# Mutating a nanobody against a Microvirga DUF6894 protein

The target is a DUF6894 domain-containing protein from Microvirga, or possibly one domain of it.

Target sequence: MRYYFHLTNGHDAIRDEEGTEVSDTQAALTSAMEAIEELRASDPSYSEDWQGWRLEIVDSAGRLIQALPLVDSASH

Starting nanobody, numbered sequentially along the chain: DVQLQESGGGLVQAGGSLRLSCAASGSSISSLLVGWWRQAPGKEREFVARIFLGEFIKLADSVKGRFTISIDSAENTLALQMNRLKPEDTAVYYCFAIIDGRYWGQGTQVTVSS

The two are predicted to dock like this:
């Protein structure tokens, strides 16, 4: 199934126009969480760069599956 | 089924240039997170550059101004252009991607001689 990963801070939005083919909703969520973890590991100024941003997982019907804040006290 | 293959490594004199490529098979390279890490002998693996959501580029401070990262959608490849190379850039360079899971390439050796 195709999922879209949009990025927003409430004012600006970066829309994923291509999407990613994954097996299901849980795989899409796992991939998004892994991307956030690797982004945090690769960016020493992560909290400053991404404060107030969230990653929104949207299905092909346009439904919001999950919103993941990029800066949060981490419990996964 | 997703595989990453690096190419373009080799031996180069200080001040020279190399271009690394990472070809994806089984999926689009244009994905959540793609980038490059490197590991020199006896050191921890170190971040080099990445592209988040095809838009947000980050380079390590040690390579800023010398390295450029890009995606070629037509060839389904991630590239790292390395200019003004220094002996300190000597390492194995690994392509890394998050697509529908975590993927690593096998690495390509870059050696910069003085």
């Amino acid at each position: 199934m195709r999922y879209y990963f949009h990025l927003t801070n409430g004012h600006d939005a970066i829309r994923d126009e291509e999407g990613t083919e994954v097996s299901d909703t849980q795989a899409a969520l796992t991939s998004a969480m892994e991307a956030i973890e690797e982004l945090r590991a690769s960016d020493p100024s992560y909290s400053e760069d991404w404060q107030g941003w969230r990653l929104e997982i949207v299905d092909s019907a346009g439904r919001l599956i999950q919103a993941l804040p990029l800066v949060d006290s981490a419990s996964h | 089924d997703v595989q990453l293959q690096e190419s373009g490594g080799g031996l180069v004199q200080a001040g020279g240039s190399l271009r690394l490529s990472c070809a994806a098979s089984g999926s689009s390279i244009s994905s959540l997170l793609v980038g490059w890490w490197r590991q020199a002998p006896g050191k921890e693996r170190e971040f080099v550059a990445r592209i988040f959501l095809g838009e947000f580029i980050k380079l390590a401070d040690s390579v800023k101004g010398r390295f450029t990262i890009s995606i070629d959608s037509a060839e389904n490849t991630l590239a790292l252009q390395m200019n003004r190379l220094k002996p300190e850039d000597t390492a194995v360079y690994y392509c890394f991607a998050i697509i529908d899971g975590r993927y690593w390439g096998q690495g390509t050796q870059v050696t910069v001689s003085s």

All structures and binding changes described here are computational predictions rather than experimental observations.

## L33->E

Binder L33, in CDR1, rests against target A35, E38 and L39. With glutamate there, predicted affinity is about the same, and the parent sequence stays. The new side chain touches only target E38, a like charge; a backbone hydrogen bond gained from binder R102 to target E34 may compensate.

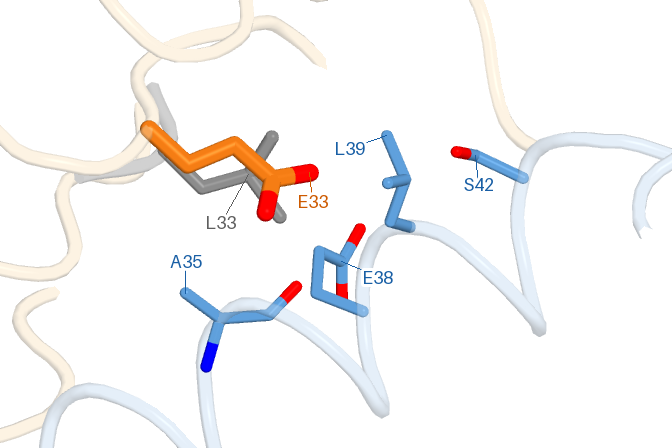
L33->E near target A35, E38, L39 and S42, with the old side chain gray, the new one orange and target residues blue. The close-ups each come from a single predicted structure, whose polar contacts are dashed; the text counts only contacts that most of the models share.

## S30->H

Binder S30, also in CDR1, only grazes target E18. The histidine mutant ranks level with the parent and is not kept. Its ring lies against E18, apparently to little effect.

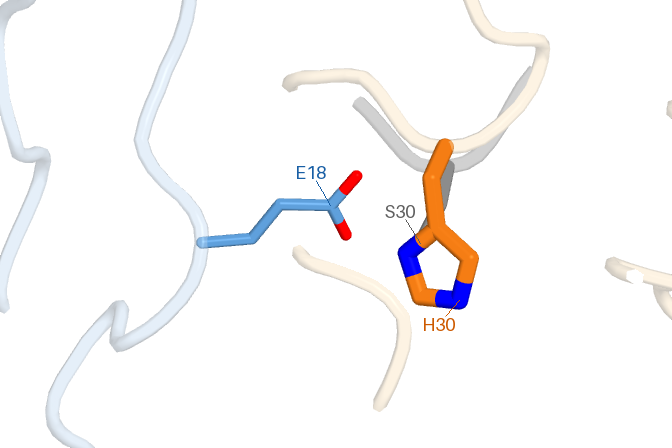
S30->H beside target E18.

## S30->Y

Tyrosine replaces the same serine at the edge of target E18. The mutation is predicted to be tolerated, without advantage, and S30 remains. Tyrosine leans on E18 and hydrogen-bonds to target D16, but such exposed contacts may do little more than replace those with water.

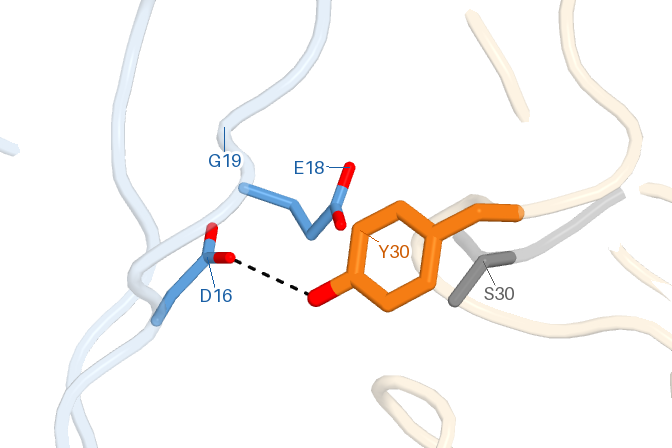
S30->Y with target D16, E18 and G19.

## E55->R

In CDR2, binder E55 lies against target I14. The arginine mutant is predicted to bind better and becomes the parent sequence. Arginine hydrogen-bonds to the backbone of target R15, while binder D100 and G101 gain hydrogen bonds to target S23 and S31, respectively. A positive charge plausibly suits this loop, where target D16, E17 and E18 are all acidic.

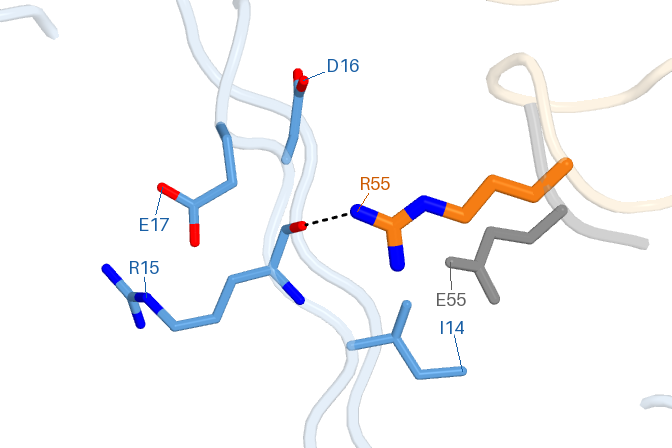
E55->R with target I14, R15, D16 and E17.

## F56->Y

Binder F56, in CDR2, meets a hydrophobic group of target residues: L7, I14 and W50. The tyrosine mutant ranks higher and is carried forward. It retains only I14, so its own contacts do not explain the gain. Changes elsewhere may contribute: binder R50 trades a salt bridge with target D43 for a hydrogen bond to S42, and binder L32 and W37 reach target A35 and A41.

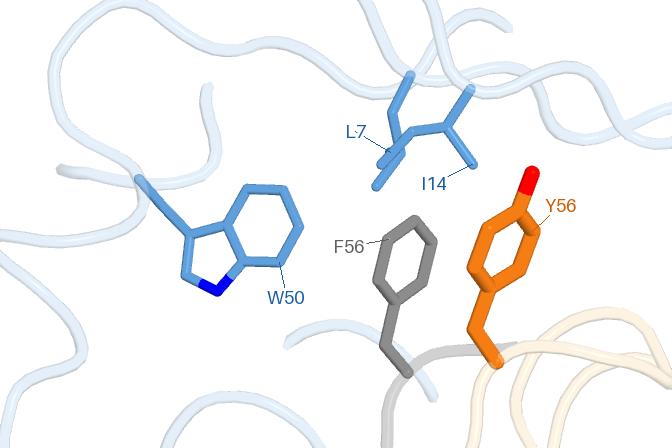
F56->Y with target L7, I14 and W50.

## R102->K

Binder R102, in CDR3, forms salt bridges with target E34 and E38. Although lysine preserves the charge, predicted affinity is far lower, and arginine stays. Lysine pairs only with E38, and binder W37 loses its hold on that glutamate. Arginine's broad guanidinium group probably organizes this acidic patch in a way that a single amino group cannot.

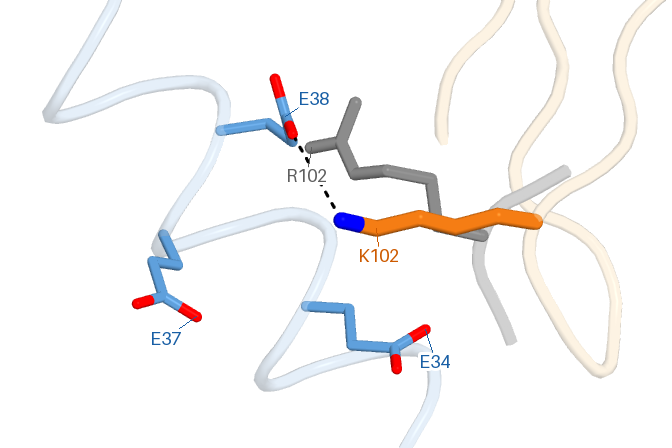
R102->K with target E34, E37 and E38.

## R55->K, F96->G and I99->V

In the parent, binder R55 brushes target E17, while in CDR3 F96 covers target E38 and the I99 backbone hydrogen-bonds to target S31. This mutant is predicted to bind worse and is dropped. K55 reaches target I14, but G96 makes no lasting contact and V99 lacks the hydrogen bond. Removing the ring over E38 is a plausible cost, though no mutation is isolated.

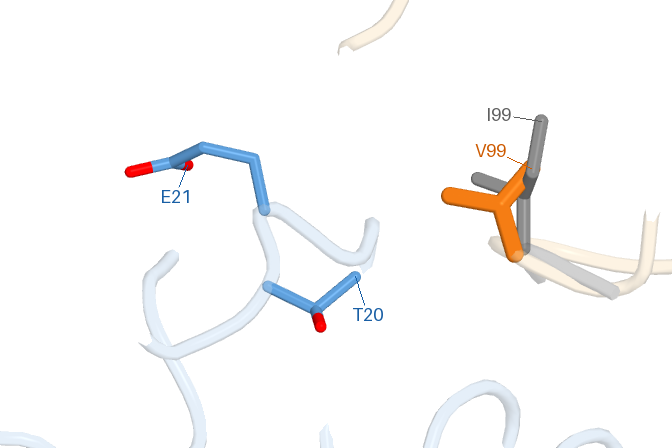
I99->V with target T20 and E21.

## L32->D

Binder L32, in CDR1, sits against target F5, S31 and A35. Aspartate leaves the ranking essentially unchanged and is not adopted. It still touches F5, and it hydrogen-bonds to target S31 and, through its backbone, to T20. These polar bonds may offset the lost hydrophobic surface.

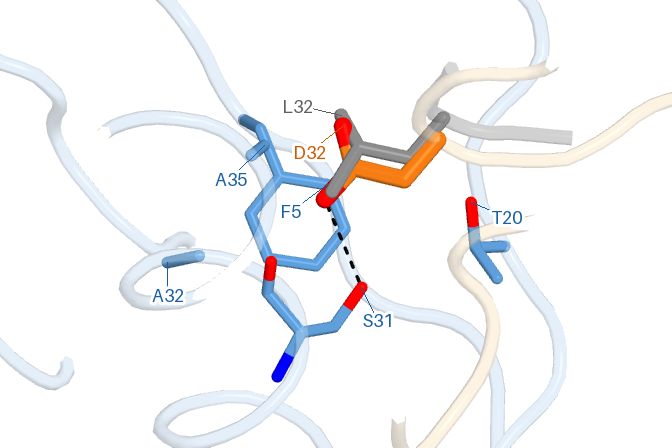
L32->D with target F5, T20, S31, A32 and A35.

## I98->V

Binder I98, in CDR3, lies along the target helix at S31, E34, A35 and E38. Shortening it to valine is predicted to be severely damaging, so isoleucine is retained. Valine falls short of E38, and binder W37 also loses contact there. The missing carbon likely loosens a close fit against the helix.

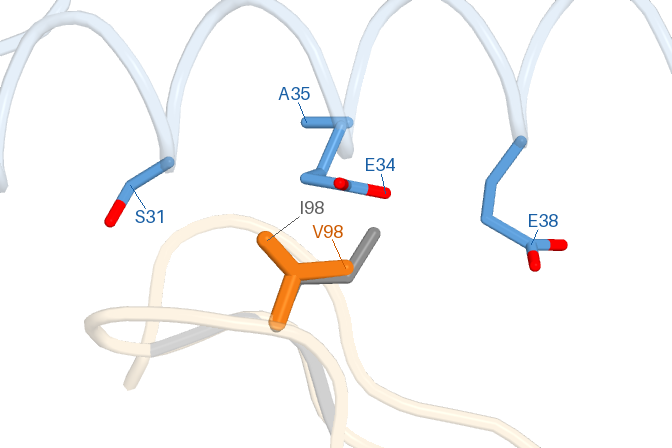
I98->V with target S31, E34, A35 and E38.

## L33->R, F96->R and I99->Y

All of these binder residues face the helix: L33 at target A35, E38 and L39, F96 at E38, and the I99 backbone at S31. By the model, the mutant is much less likely to bind, and it is discarded. No reliable placement emerges, so new contacts cannot be read. Bulky, charged replacements may crowd the helix despite its acidity.

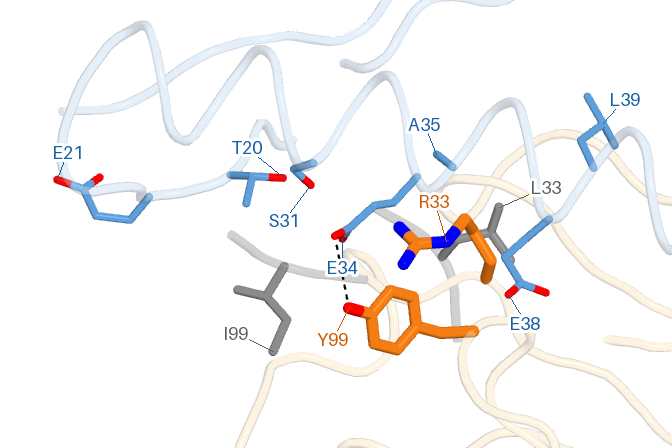
L33->R and I99->Y with target T20, E21, S31, E34, A35, E38 and L39.

## L32->R, L53->G and G101->S

Binder L32 contacts target F5, S31 and A35, L53 in CDR2 contacts D16, and G101 in CDR3 skims T30 and S31. The mutant ranks far lower, leaving the parent in place. The nanobody docks differently, with R32 salt-bridged to target D16, G53 just reaching I14 and S101 lacking a steady partner. Losing both leucines may undermine the original orientation.

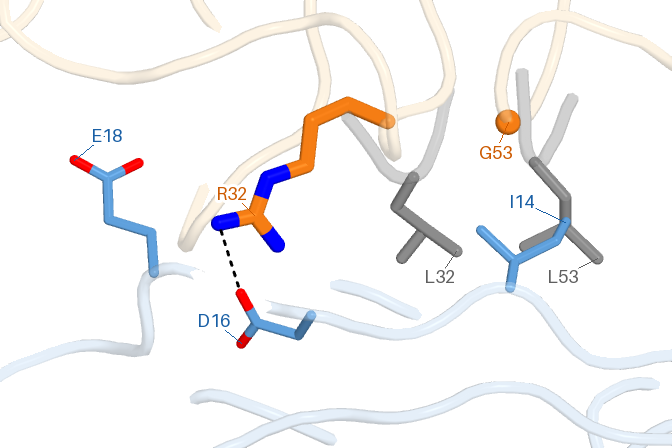
L32->R and L53->G with target I14, D16 and E18, the old binder overlaid on the new pose.

## G101->N

Here binder G101, marginally in touch with target T30 and S31, changes alone. Asparagine is predicted to bind about as well and is not taken up. It merely grazes target E34, suggesting a peripheral position with room for a small polar group.

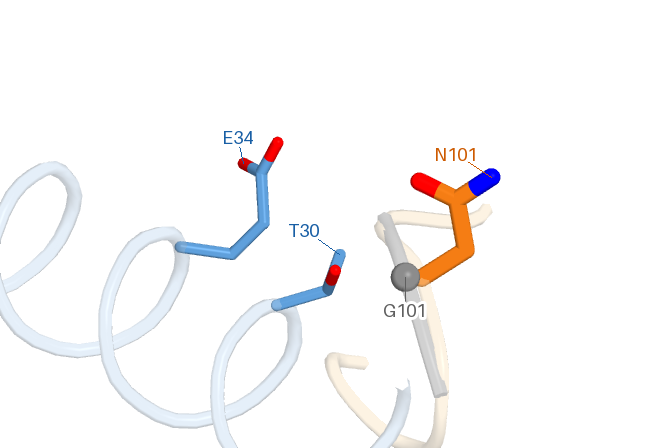
G101->N with target T30 and E34.

## R50->S, K58->R and D100->Y

In CDR2, binder R50 touches target L39 and hydrogen-bonds to S42, and K58 adjoins D43; in CDR3, D100 rests on target V22. The combination is predicted to bind much worse and is set aside. R58 gains a salt bridge to D43 and Y100 hydrogen-bonds to the target E21 backbone, but S50 loses steady contact. A gap over L39 could outweigh those additions.

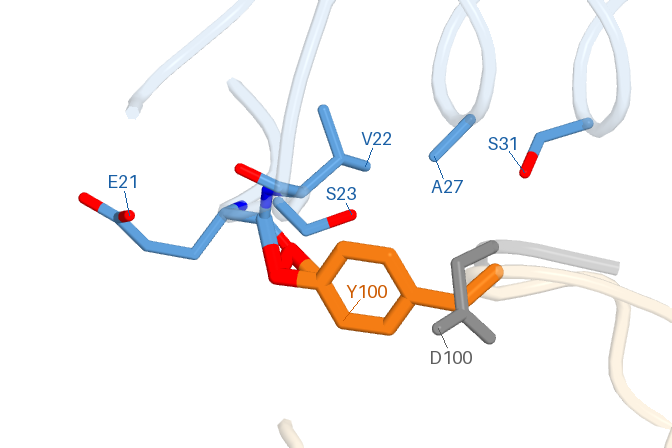
D100->Y with target E21, V22, S23, A27 and S31.

## S31->A, Y56->K and G101->L

Binder Y56 lies against target I14, while binder S31 and G101 make only glancing contacts, with target T20 and with T30 and S31. Predicted affinity is far lower, and the parent stands. K56 still meets I14, whereas A31 and L101 have no consistent partners. A charge beside hydrophobic residues may be costly, although the other mutations could share the blame.

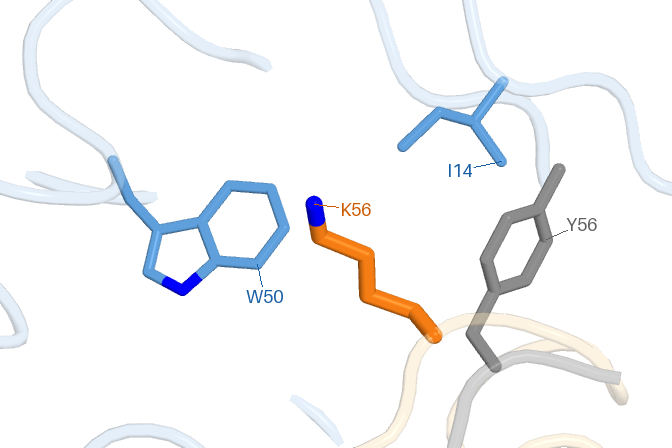
Y56->K with target I14 and W50.

## S30->R, S31->L and F52->W

Binder S30 now hydrogen-bonds to target E18, binder S31 brushes T20, and F52 in CDR2 contacts L7 and L39. The mutant ranks lower and is not retained. R30 forms a salt bridge with E18, L31 finds no stable contact, and W52 extends to target A35 and L55. These richer contacts do not explain the decline.

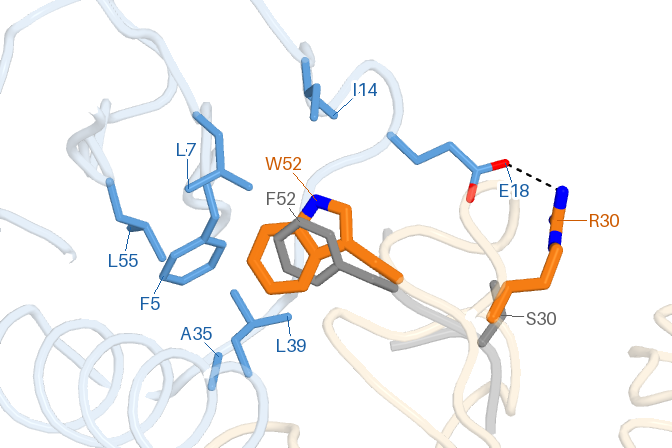
F52->W and S30->R with target F5, L7, I14, E18, A35, L39 and L55.

## S30->N, R50->Y and Y56->F

Binder S30 hydrogen-bonds to target E18, R50 engages L39 and S42, and Y56 touches I14. Together the mutations are predicted to be advantageous, and this mutant becomes the parent sequence. N30 makes only faint contacts, but Y50 spans target L39 and D43, hydrogen-bonding to the latter. The restored F56 regains target L7 and W50, and binder F52 also reaches W50. A more continuous aromatic surface may be responsible, though no single mutation can be credited.

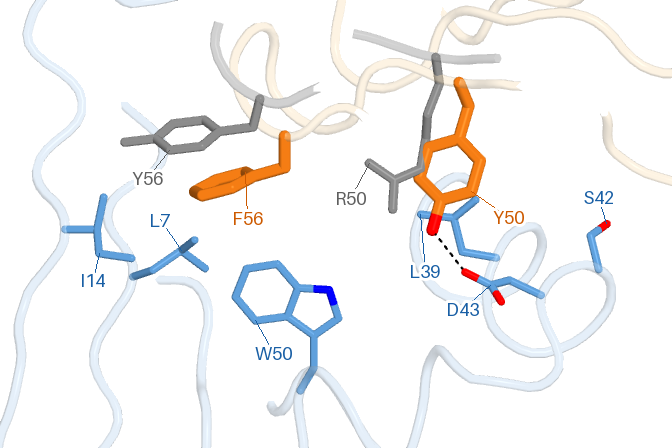
R50->Y and Y56->F with target L7, I14, L39, S42, D43 and W50.

## L32->Y, D100->T and G101->F

In this parent, binder L32 meets target F5, S31 and A32, D100 hydrogen-bonds to the side chain and backbone of S23, and G101 skirts S31 and E34. The model finds the mutant less likely to bind, so it is passed over. Y32 keeps the leucine's partners, but T100 loses the S23 bonds and F101 settles on nothing. Those lost bonds are one possible cause.

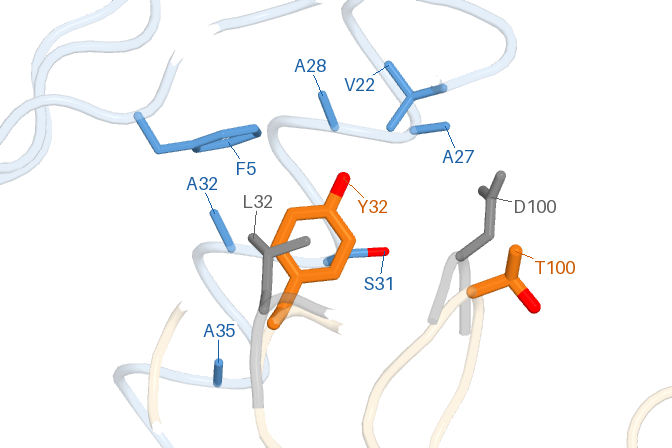
L32->Y and D100->T with target F5, V22, A27, A28, S31, A32 and A35.

## L33->K, F96->I and D100->Q

Binder L33 lies on target A35, E38 and L39, F96 on E38, and D100 bonds to S23. This mutant ranks far below the parent and is rejected. Its position on the target is too uncertain to assign contacts. As before, changing L33 and F96 together may disrupt the fit to the helix.

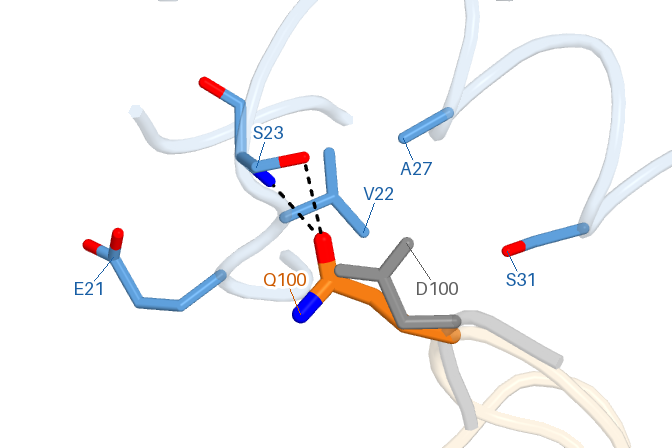
D100->Q with target E21, V22, S23, A27 and S31.

## L53->D

Binder L53 now nestles against target L7 and L55. With aspartate, predicted affinity is lower, and leucine is kept. D53 still touches L7 but loses L55 and approaches the like charge of target D16. Repulsion and reduced hydrophobic contact probably both count against it.

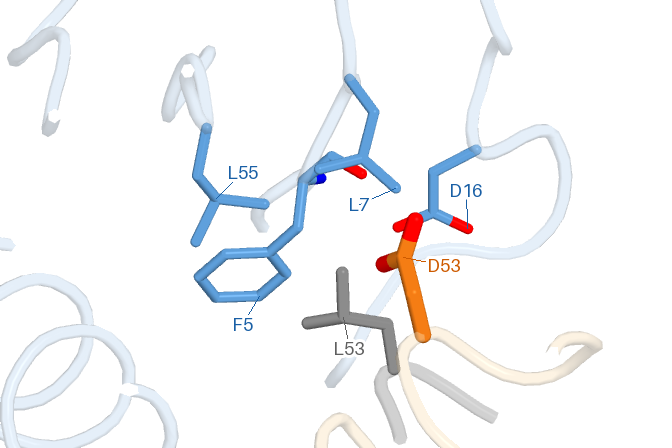
L53->D with target F5, L7, D16 and L55.

## The resulting nanobody

The best design carries S30->N, R50->Y and E55->R, with position 56 back at phenylalanine. It ranks far higher than the start, and its interface is predicted with confidence.

Final sequence: DVQLQESGGGLVQAGGSLRLSCAASGSSINSLLVGWWRQAPGKEREFVAYIFLGRFIKLADSVKGRFTISIDSAENTLALQMNRLKPEDTAVYYCFAIIDGRYWGQGTQVTVSS

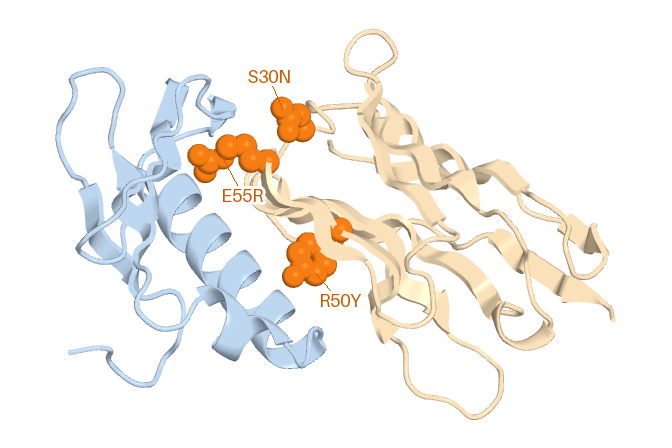
The final complex, with the target pale blue, the binder pale orange and side chains that differ from the start as orange spheres.

## What the target wants

Along the target helix from S31 to L39, the predictions favor isoleucine at binder position 98 and arginine at 102, paired with E38. Even the conservative substitutions valine and lysine are predicted to be very damaging. Binder L33 and F96 complete this surface; L33 tolerates glutamate alone, but every mutant altering F96, always in combination, ranks lower.

Over target L7, I14, L39, W50 and L55, they favor hydrophobic CDR2 side chains: F52, L53 and phenylalanine or tyrosine at 56. Binder Y50, tested only in combination, links this patch to target D43. At the edges, they favor binder R55 by the acidic loop, and the best design retains K58 against target D43 and D49 and D100 against S23.

Binder positions 30, 32 and 101 accept the single polar substitutions tried, with no predicted gain. The changes to avoid are shortening I98, replacing R102 with lysine, altering L33 and F96 together, and placing an acid at binder position 53 near target D16.